# Shaping a helical minibinder against ribosomal protein uL1

A lone phenylalanine sits among the prolines, glycines and charged side chains of this site on large ribosomal subunit protein uL1 from Thermus thermophilus. Facing it is a 63-residue minibinder with two helices. All structures and outcomes here are computed rather than measured, so read every effect on binding as a prediction.

Target sequence: PKHGKRYRALLEKVDPNKIYTIDEAAHLVKELATAKFDETVEVHAKLGIDPRRSDQNVRGTVSLPHGLGKQVRVLAIAKGEKIKEAEEAGADYVGGEEIIQKILDGWMDFDAVVATPDVMGAVGSKLGRILGPRGLLPNPKAGTVGFNIGEIIREIKAGRIEFRNDKTGAIHAPVGKASFPPEKLADNIRAFIRALEAHKPEGAKGTFLRSVYVTTTMGPSVRINPHS

Starting binder: EEEFSLEELEEGWNEFLEELLEEFERIYRERGYDGDPEDYDYAWAEYMEAAIEEIERKLRERR

Here is the predicted structure of the unmutated complex.
């Protein structure tokens, strides 16, 4: 195997045949997070969908009750009075269409992009090839396009996350940091799972959440019962 | 030369967004996309200019 000594020792703490409760997993991942930095805790779910069908894709947002435990650097692109609104809401960077050229020149020091609808024509046409592949292109299903720019920014800063399935039918989302109390991790995990179930496509057959795992950045995965 | 203020556009956006999203979803589905999430984002970005024009048209109709 390609895993180092530390990882192999962590594997001994996880029963590969056990499906853990959410609370058990929240406690266990804290033991599994032995890296020198505060590891991100993620949830991974394999969905009972056909990802090739446009009507069976899963995409949405959820506000995590305890946030993500990290600062999200938000770029807001807006016009007129909405620029000041974005600044007051705490966006890290705010600009009109002039900021588009800065991004074209290679500036990418942000984690999320939000935009008012009246700039999206320029954003889409000029930045689509740059932002799209990185998952940063604003859109209404991600809740990143709207004239209510301040509210959007405050939600993102408070821990609202976007989720969407990949081409294999799996879905992945951050739910906090390993340093979180286990109770907060469990709350965030449950919030994400409830949001997933609320977005089940009508045409999906069988079990929607086929398997669900919780991981830390450098640790092994822990299989969980999503209804626990 | 701006026909509508930001406030008027915002009001129109809030009022008509749901209808516009339904229209976009119908068009997008009719294209038969293979579920690539980036394609959705590109298609929506292209649609946004038409969406603003449609909001302006609806606002004119109430005058």
């Amino acid at each position: 195997p390609k895993h180092g000594k530390r990882y192999r020792a962590l594997l001994e703490k996880v029963d590969p045949n056990k499906i853990y409760t959410i609370d058990e997993a929240a406690h266990l991942v804290k033991e599994l997070a032995t890296a020198k930095f505060d590891e991100t805790v993620e949830v991974h779910a394999k969905l009972g969908i056909d990802p090739r069908r446009s009507d069976q894709n899963v995409r949405g947002t959820v506000s995590l009750p305890h946030g993500l435990g990290k600062q999200v650097r938000v770029l807001a692109i807006a016009k007129g009075e909405k620029i000041k609104e974005a600044e007051e809401a705490g966006a890290d960077y705010v600009g009109g269409e002039e900021i588009i050229q800065k991004i074209l020149d290679g500036w990418m020091d942000f984690d999320a992009v939000v935009a008012t609808p009246d700039v999206m024509g320029a954003v889409g046409s000029k930045l689509g090839r740059i932002l799209g592949p990185r998952g940063l292109l604003p859109n209404p299903k991600a809740g990143t396009v709207g004239f209510n720019i301040g509210e959007i920014i405050r939600e993102i800063k408070a821990g609202r996350i976007e989720f969407r399935n990949d081409k294999t039918g799996a879905i992945h989302a951050p739910v906090g940091k390993a340093s979180f109390p286990p109770e907060k991790l469990a709350d965030n995990i449950r919030a994400f799972i409830r949001a997933l179930e609320a977005h089940k496509p009508e045409g999906a057959k069988g079990t929607f959440l086929r398997s669900v795992y919780v991981t830390t950045t450098m640790g092994p995965s822990v299989r969980i019962n999503p209804h626990s | 030369e701006e026909e509508f203020s930001l406030e008027e556009l915002e009001e129109g956006w809030n009022e008509f967004l749901e209808e516009l999203l339904e229209e976009f979803e119908r068009i997008y589905r009719e294209r038969g996309y293979d579920g690539d999430p980036e394609d959705y984002d590109y298609a929506w970005a292209e649609y946004m200019e038409a969406a603003i024009e449609e909001i302006e048209r609806k606002l004119r109709e109430r005058r």

That phenylalanine, target Phe147, meets Leu6, Leu9, Glu10 and Trp13 of the binder's first helix. On the second helix, Met48 and Ile52 cover target Pro117, while Asp41 forms salt bridges with target Arg59 and Arg164. Each variant is built on and compared with the parent sequence, meaning the best design so far.

## The starts of the two helices

The variant p.Pro37Ile ranks about level with the parent sequence and is not kept. At the start of the second helix, isoleucine rests against target Arg164 as proline does, but the backbone hydrogen bond to it disappears. New polar contacts between the binder's connecting loop and target Arg52 and Asn57 may compensate.

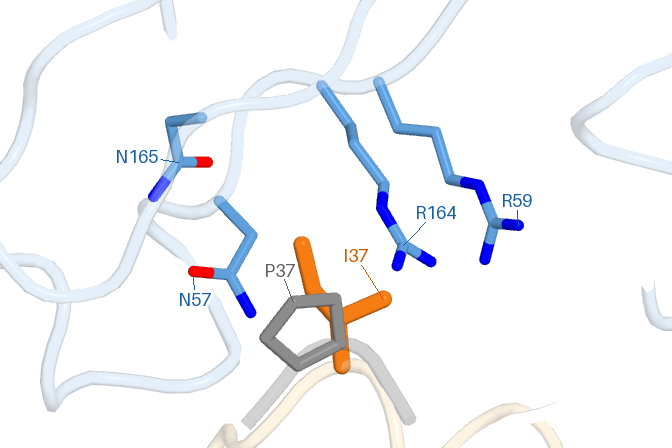
The change p.Pro37Ile, with the old side chain in gray, the new one in orange, and target Asn57, Arg59, Arg164 and Asn165 in blue. Only one of the repeated predictions is pictured each time, with dashes for its possible hydrogen bonds; the text goes by what most predictions agree on, which may be fewer bonds.

For p.Leu6Tyr/p.Tyr33Gly/p.Pro37Ile, the predicted effect is slightly positive, and this becomes the parent sequence. Binder Leu6 touches only target Phe147, whereas tyrosine also reaches Glu81 and Lys82 and hydrogen bonds to Asp118 and the Lys79 backbone. A ring with a polar tip plausibly suits this border between hydrophobic and charged surface. Binder Gly33 gives up only glancing contacts, and Ile37 now spans target Asn57, Arg164 and Asn165. No single change can be credited.

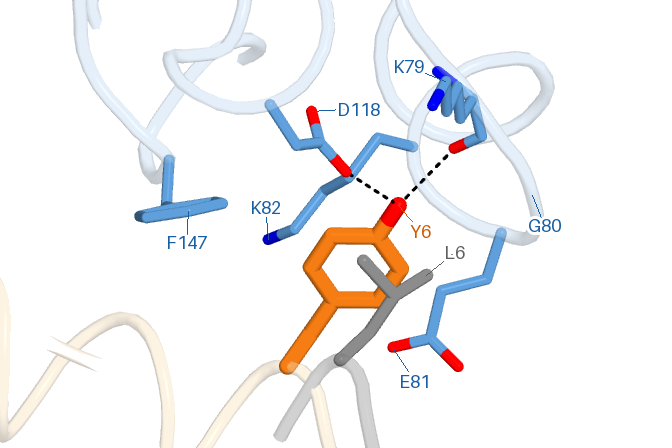
The change p.Leu6Tyr beside target Lys79, Glu81, Lys82, Asp118 and Phe147.

The combination p.Tyr6Ile/p.Ile37Tyr/p.Glu38Trp ranks far lower and is discarded. It has no reliably modeled position on the target, so contacts cannot explain the result. Losing the hydroxyl at binder position 6 or crowding large rings into positions 37 and 38 could contribute.

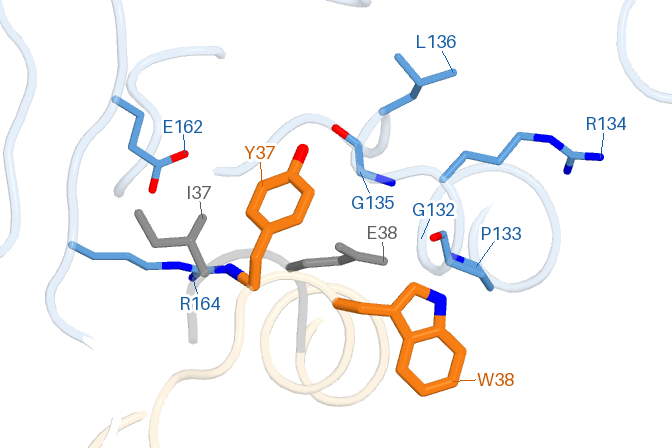
The changes p.Ile37Tyr/p.Glu38Trp near target Gly132, Pro133 and Arg164, with the parent superimposed on the variant.

## The hydrophobic center

With p.Trp13Phe/p.Trp44Leu, the design is predicted to bind far better, and both changes enter the parent sequence. On the first helix, Phe13 retains target Pro117 and Phe147 but releases Val145. On the second, Leu44 retains target Pro140 and trades Asn139 for Lys141. Binder Leu17 and Leu21 now reach target Pro140 and Lys141 respectively, although Glu25 loses its salt bridge to that lysine. Smaller hydrophobic side chains may let the helices settle more snugly, but neither change is tested alone.

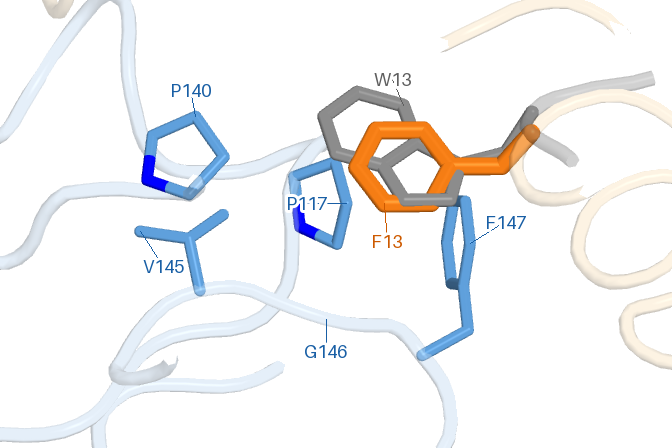
The change p.Trp13Phe among target Pro117, Pro140, Val145 and Phe147.

The pair p.Asp36Gly/p.Ile52Met is computed to be roughly neutral, leaving the parent sequence in place. Glycine removes the binder loop's salt bridge to target Lys167, while methionine touches target Pro117 and Phe147 just as isoleucine does. A level result for a pair can mean that neither change matters or that their effects cancel.

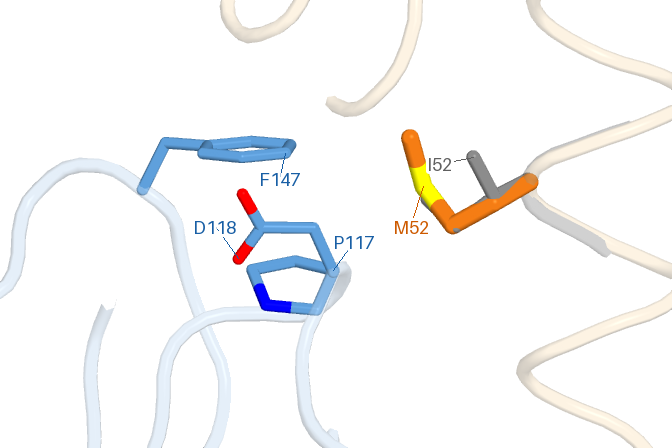
The change p.Ile52Met next to target Pro117, Asp118 and Phe147.

## The connecting loop and its neighbors

Introducing p.Gly35Tyr leaves the ranking essentially unchanged, and it is not adopted. This loop residue keeps its backbone hydrogen bond to target Arg52 and adds packing along Arg52, Arg53, Ser54 and Asn57. Meanwhile, binder Ile37 loses target Asn57 and Asn165, so the ring may simply replace contacts that a neighbor was making.

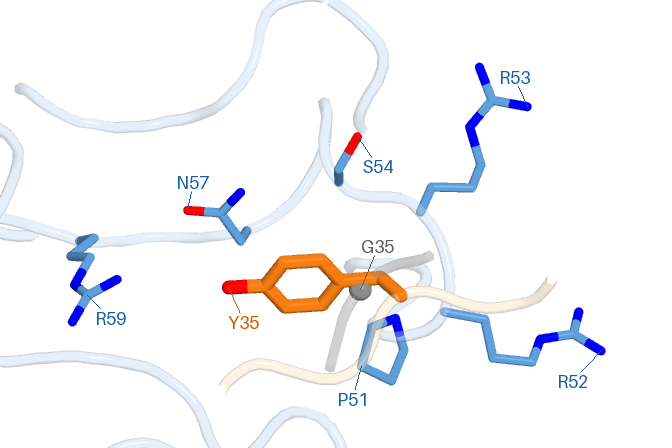
The change p.Gly35Tyr alongside target Arg52, Arg53, Ser54 and Asn57.

The variant p.Glu38Met is predicted to bind about equally well and is set aside. Early in the second helix, glutamate lies against target Gly132 and Pro133, and methionine against Pro133 only. This edge seems to offer little reward for a more hydrophobic side chain.

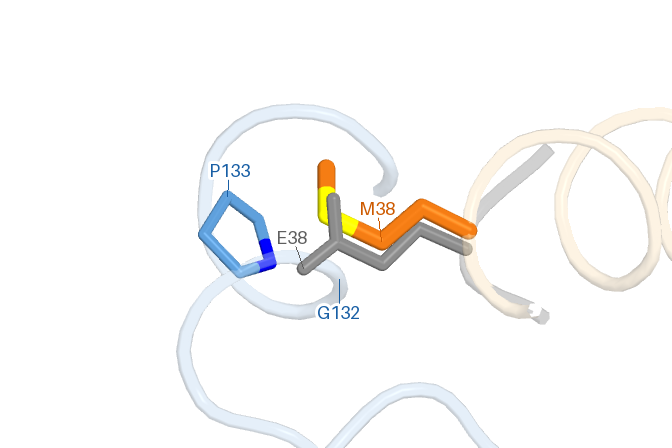
The change p.Glu38Met by target Gly132 and Pro133.

For p.Gly35Ser/p.Asp36Glu/p.Tyr42Met, the predicted effect is slightly negative, so the parent sequence stands. Binder Glu36 preserves the salt bridge to target Lys167, and Met42 extends beyond target Gly128 to Arg129 and Leu137. Binder Ser35, however, loses the backbone hydrogen bond to target Arg52. A rearranged loop might outweigh the added packing, though the changes cannot be separated.

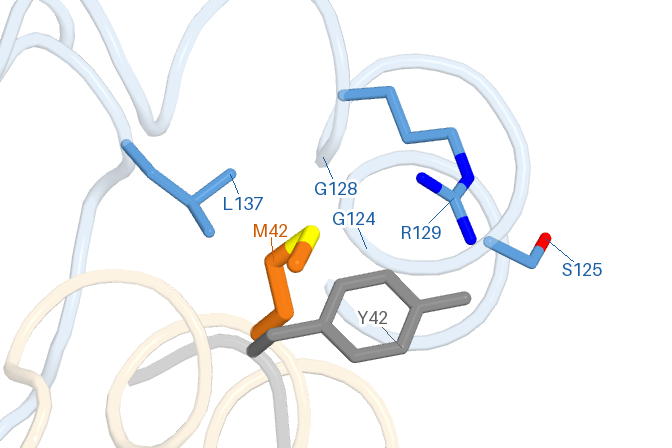
The change p.Tyr42Met with target Gly128, Arg129 and Leu137.

The pair p.Ser5Thr/p.Asp36Gly is computed to be unfavorable and is dropped. Neither residue at binder position 5 makes lasting contact with the target. Gly36 forfeits the salt bridge to target Lys167, and neighboring Gly35 loses its bond to target Arg52, making the loop the likelier source of the decline.

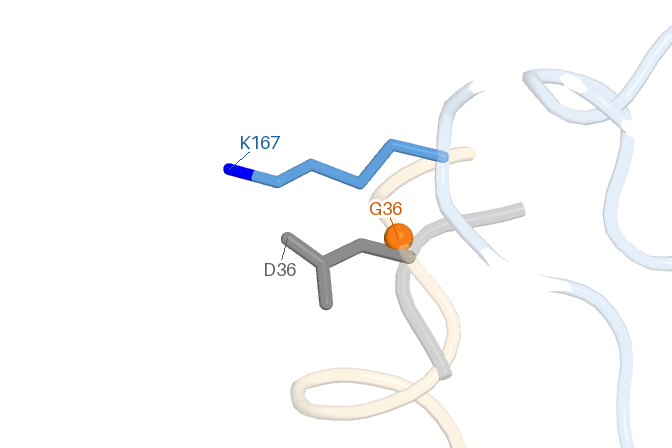
The change p.Asp36Gly and target Lys167.

With p.Ile37His, the design ranks about the same, and isoleucine stays. Histidine keeps the contacts with target Asn57, Arg164 and Asn165, adds Arg59 and hydrogen bonds to the Asn165 backbone. Binder Tyr40 and Asp41 lose their hydrogen bonds to target Lys141 and Asn139, possibly offsetting the gain.

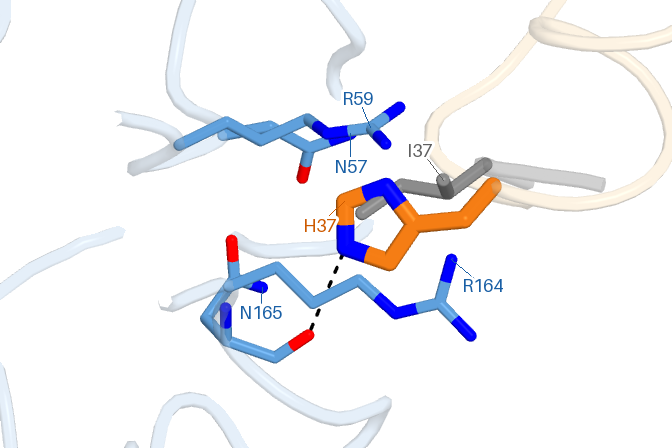
The change p.Ile37His amid target Asn57, Arg59, Arg164 and Asn165.

## Along the second helix

The variant p.Tyr40Ala/p.Ile52Leu is predicted to bind worse and is not retained. Binder Tyr40 lies against target Ser54 and Lys141 and hydrogen bonds to the lysine, but alanine reaches neither. Binder Leu52 keeps target Phe147 while exchanging Pro117 for Asp118, a less natural partner for a hydrocarbon side chain. Either change could carry the cost.

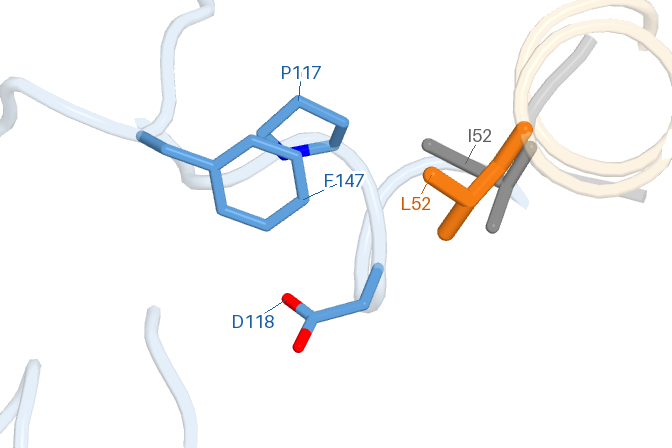
The change p.Ile52Leu facing target Pro117, Asp118 and Phe147.

The predicted effect of p.Arg29Glu/p.Tyr40Trp is negligible, and the parent sequence remains. On the first helix, Arg29 pairs with target Asp55 but lies near the positive Arg53. Glutamate hydrogen bonds to target Ser54 but lies near the negative Asp55, apparently swapping one repulsion for another. Binder Trp40 lacks tyrosine's hydrogen bond yet still covers target Lys141, which suggests that aromatic packing is useful here.

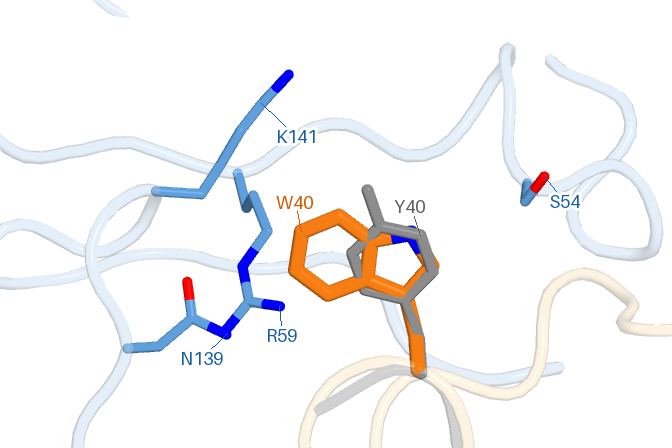
The change p.Tyr40Trp near target Ser54, Arg59, Asn139 and Lys141.

On its own, p.Ile52Met ranks slightly higher and joins the parent sequence. Its target partners are still Pro117 and Phe147, but binder Phe13 gains target Gly146 and binder Ala45 gains target Leu137. The flexible, unbranched methionine may allow a subtly closer fit. In hindsight, p.Asp36Gly probably masks this small benefit in the earlier pair.

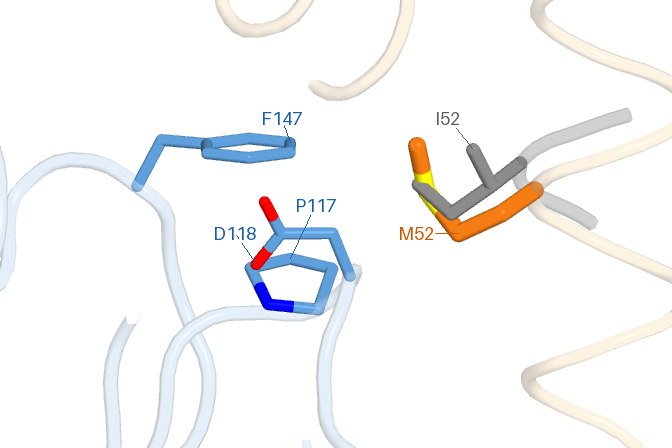
The change p.Ile52Met against target Pro117, Asp118 and Phe147.

## Around the rim of the interface

The pair p.Asp36Gly/p.Tyr42Arg is computed to be strongly unfavorable and is rejected. No dependable binding arrangement emerges, so any explanation is tentative. The variant removes the acidic partner of target Lys167 and replaces the ring on target Gly128 with a positive charge, which target Arg129 might repel.

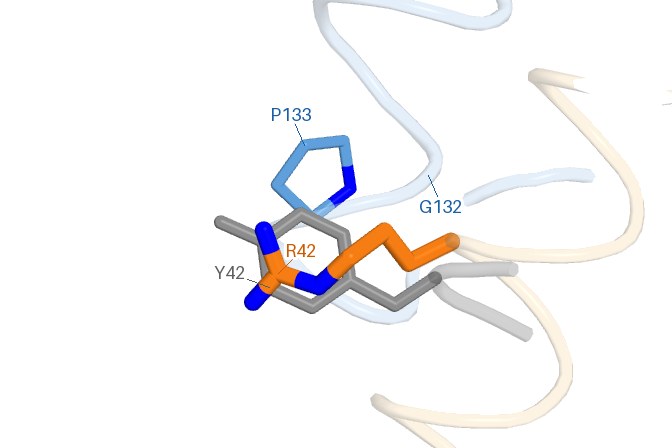
The change p.Tyr42Arg with target Gly132 and Pro133, the parent overlaid on the variant.

With p.Glu10Tyr/p.Ile37Asp/p.Tyr42Asn, the design is predicted to bind far worse, and none of the changes is kept. In the parent sequence, Glu10 touches target Phe147, Ile37 the patch around target Arg164, and Tyr42 target Gly128. Short polar residues at 37 and 42 may sacrifice packing, but the variant's placement is too uncertain to tell.

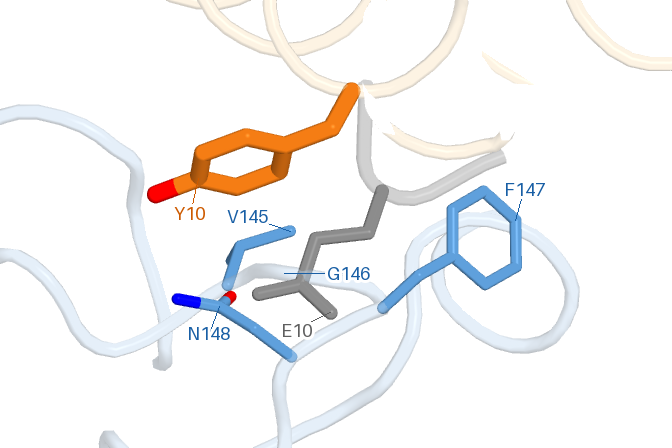
The change p.Glu10Tyr near target Val145, Gly146, Phe147 and Asn148, with the parent superimposed.

For p.Asp36Trp/p.Tyr40Asp, the predicted effect is strongly negative, and the parent sequence holds. Binder Trp36 leaves target Lys167 for a patch including Asn57, Arg59 and Arg164, and hydrogen bonds to the Asn165 backbone. Asp40 keeps none of tyrosine's contacts. The whole binder shifts, and its first helix loses contacts with target Ser54 and Asp55. Extensive new packing at one position seems unable to repay disruption elsewhere.

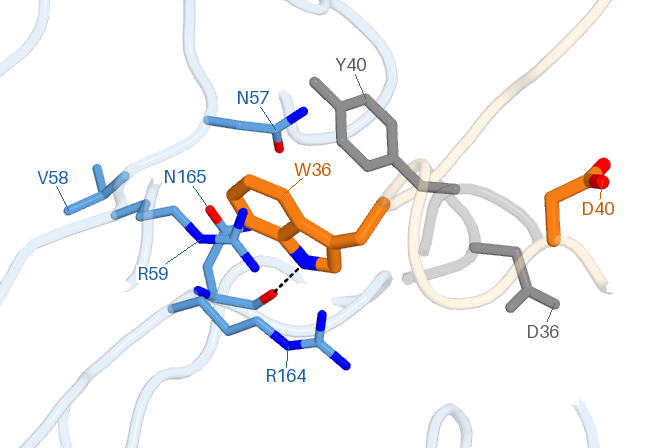
The changes p.Asp36Trp/p.Tyr40Asp with target Asn57, Arg59, Arg164 and Asn165, the parent overlaid on the variant.

The variant p.Asp34Tyr/p.Tyr42Arg ranks far lower and is not carried forward. In the parent sequence, loop residue Asp34 only grazes target Arg52 and Ser54, while Tyr42 rests on target Gly128. The variant cannot be placed with confidence, leaving no new contacts to interpret. Arginine at 42 is again a suspect, though it never appears alone.

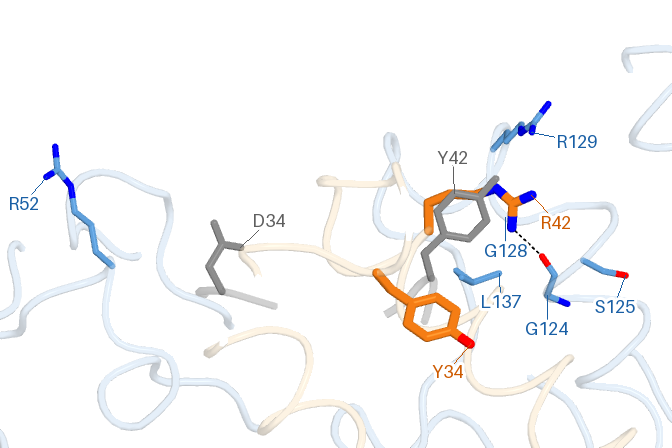
The changes p.Asp34Tyr/p.Tyr42Arg with target Arg52, Gly128, Arg129 and Leu137.

## The interface as a whole

The best design carries p.Leu6Tyr/p.Trp13Phe/p.Tyr33Gly/p.Pro37Ile/p.Trp44Leu/p.Ile52Met. It is predicted to bind far better than the starting binder, and its interface is modeled with confidence.

Final binder: EEEFSYEELEEGFNEFLEELLEEFERIYRERGGDGDIEDYDYALAEYMEAAMEEIERKLRERR

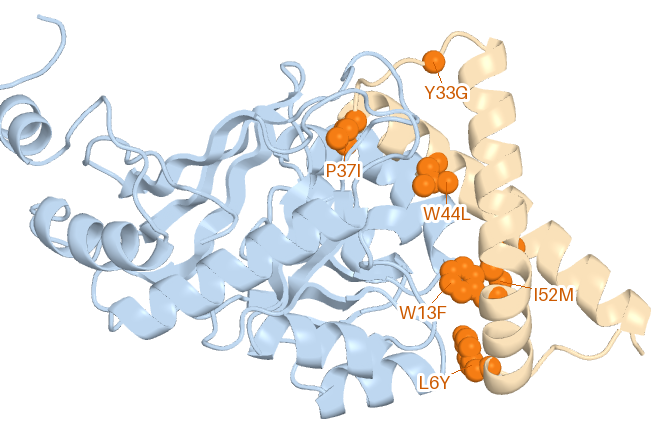
The final complex, with the target in pale blue, the binder in pale orange and the side chains that differ from the start as orange spheres.

The predictions favor moderately sized hydrophobic side chains over target Pro117, Pro140 and Phe147. Binder Phe13 and Leu44, together replacing tryptophans, give the largest gain, and a flexible Met52 adds a little beside Met48. At the polar edge of this patch, Tyr6 offers both packing and hydrogen bonds, although its contribution is not isolated.

Around that center, the favored design matches the target's positive charges with acids: Asp36 for target Lys167, and Asp41, which is never varied, for target Arg59 and Arg164. It also keeps an aromatic residue at 40 against target Lys141 and tyrosine at 42 over target Gly128. Binder positions 35, 37 and 38 tolerate the single changes tried without clear benefit. The predictions argue against removing the acid at 36, shrinking residue 40, putting arginine or asparagine at 42, or pairing bulky rings at 37 and 38, though each of these cautions comes from variants with several changes.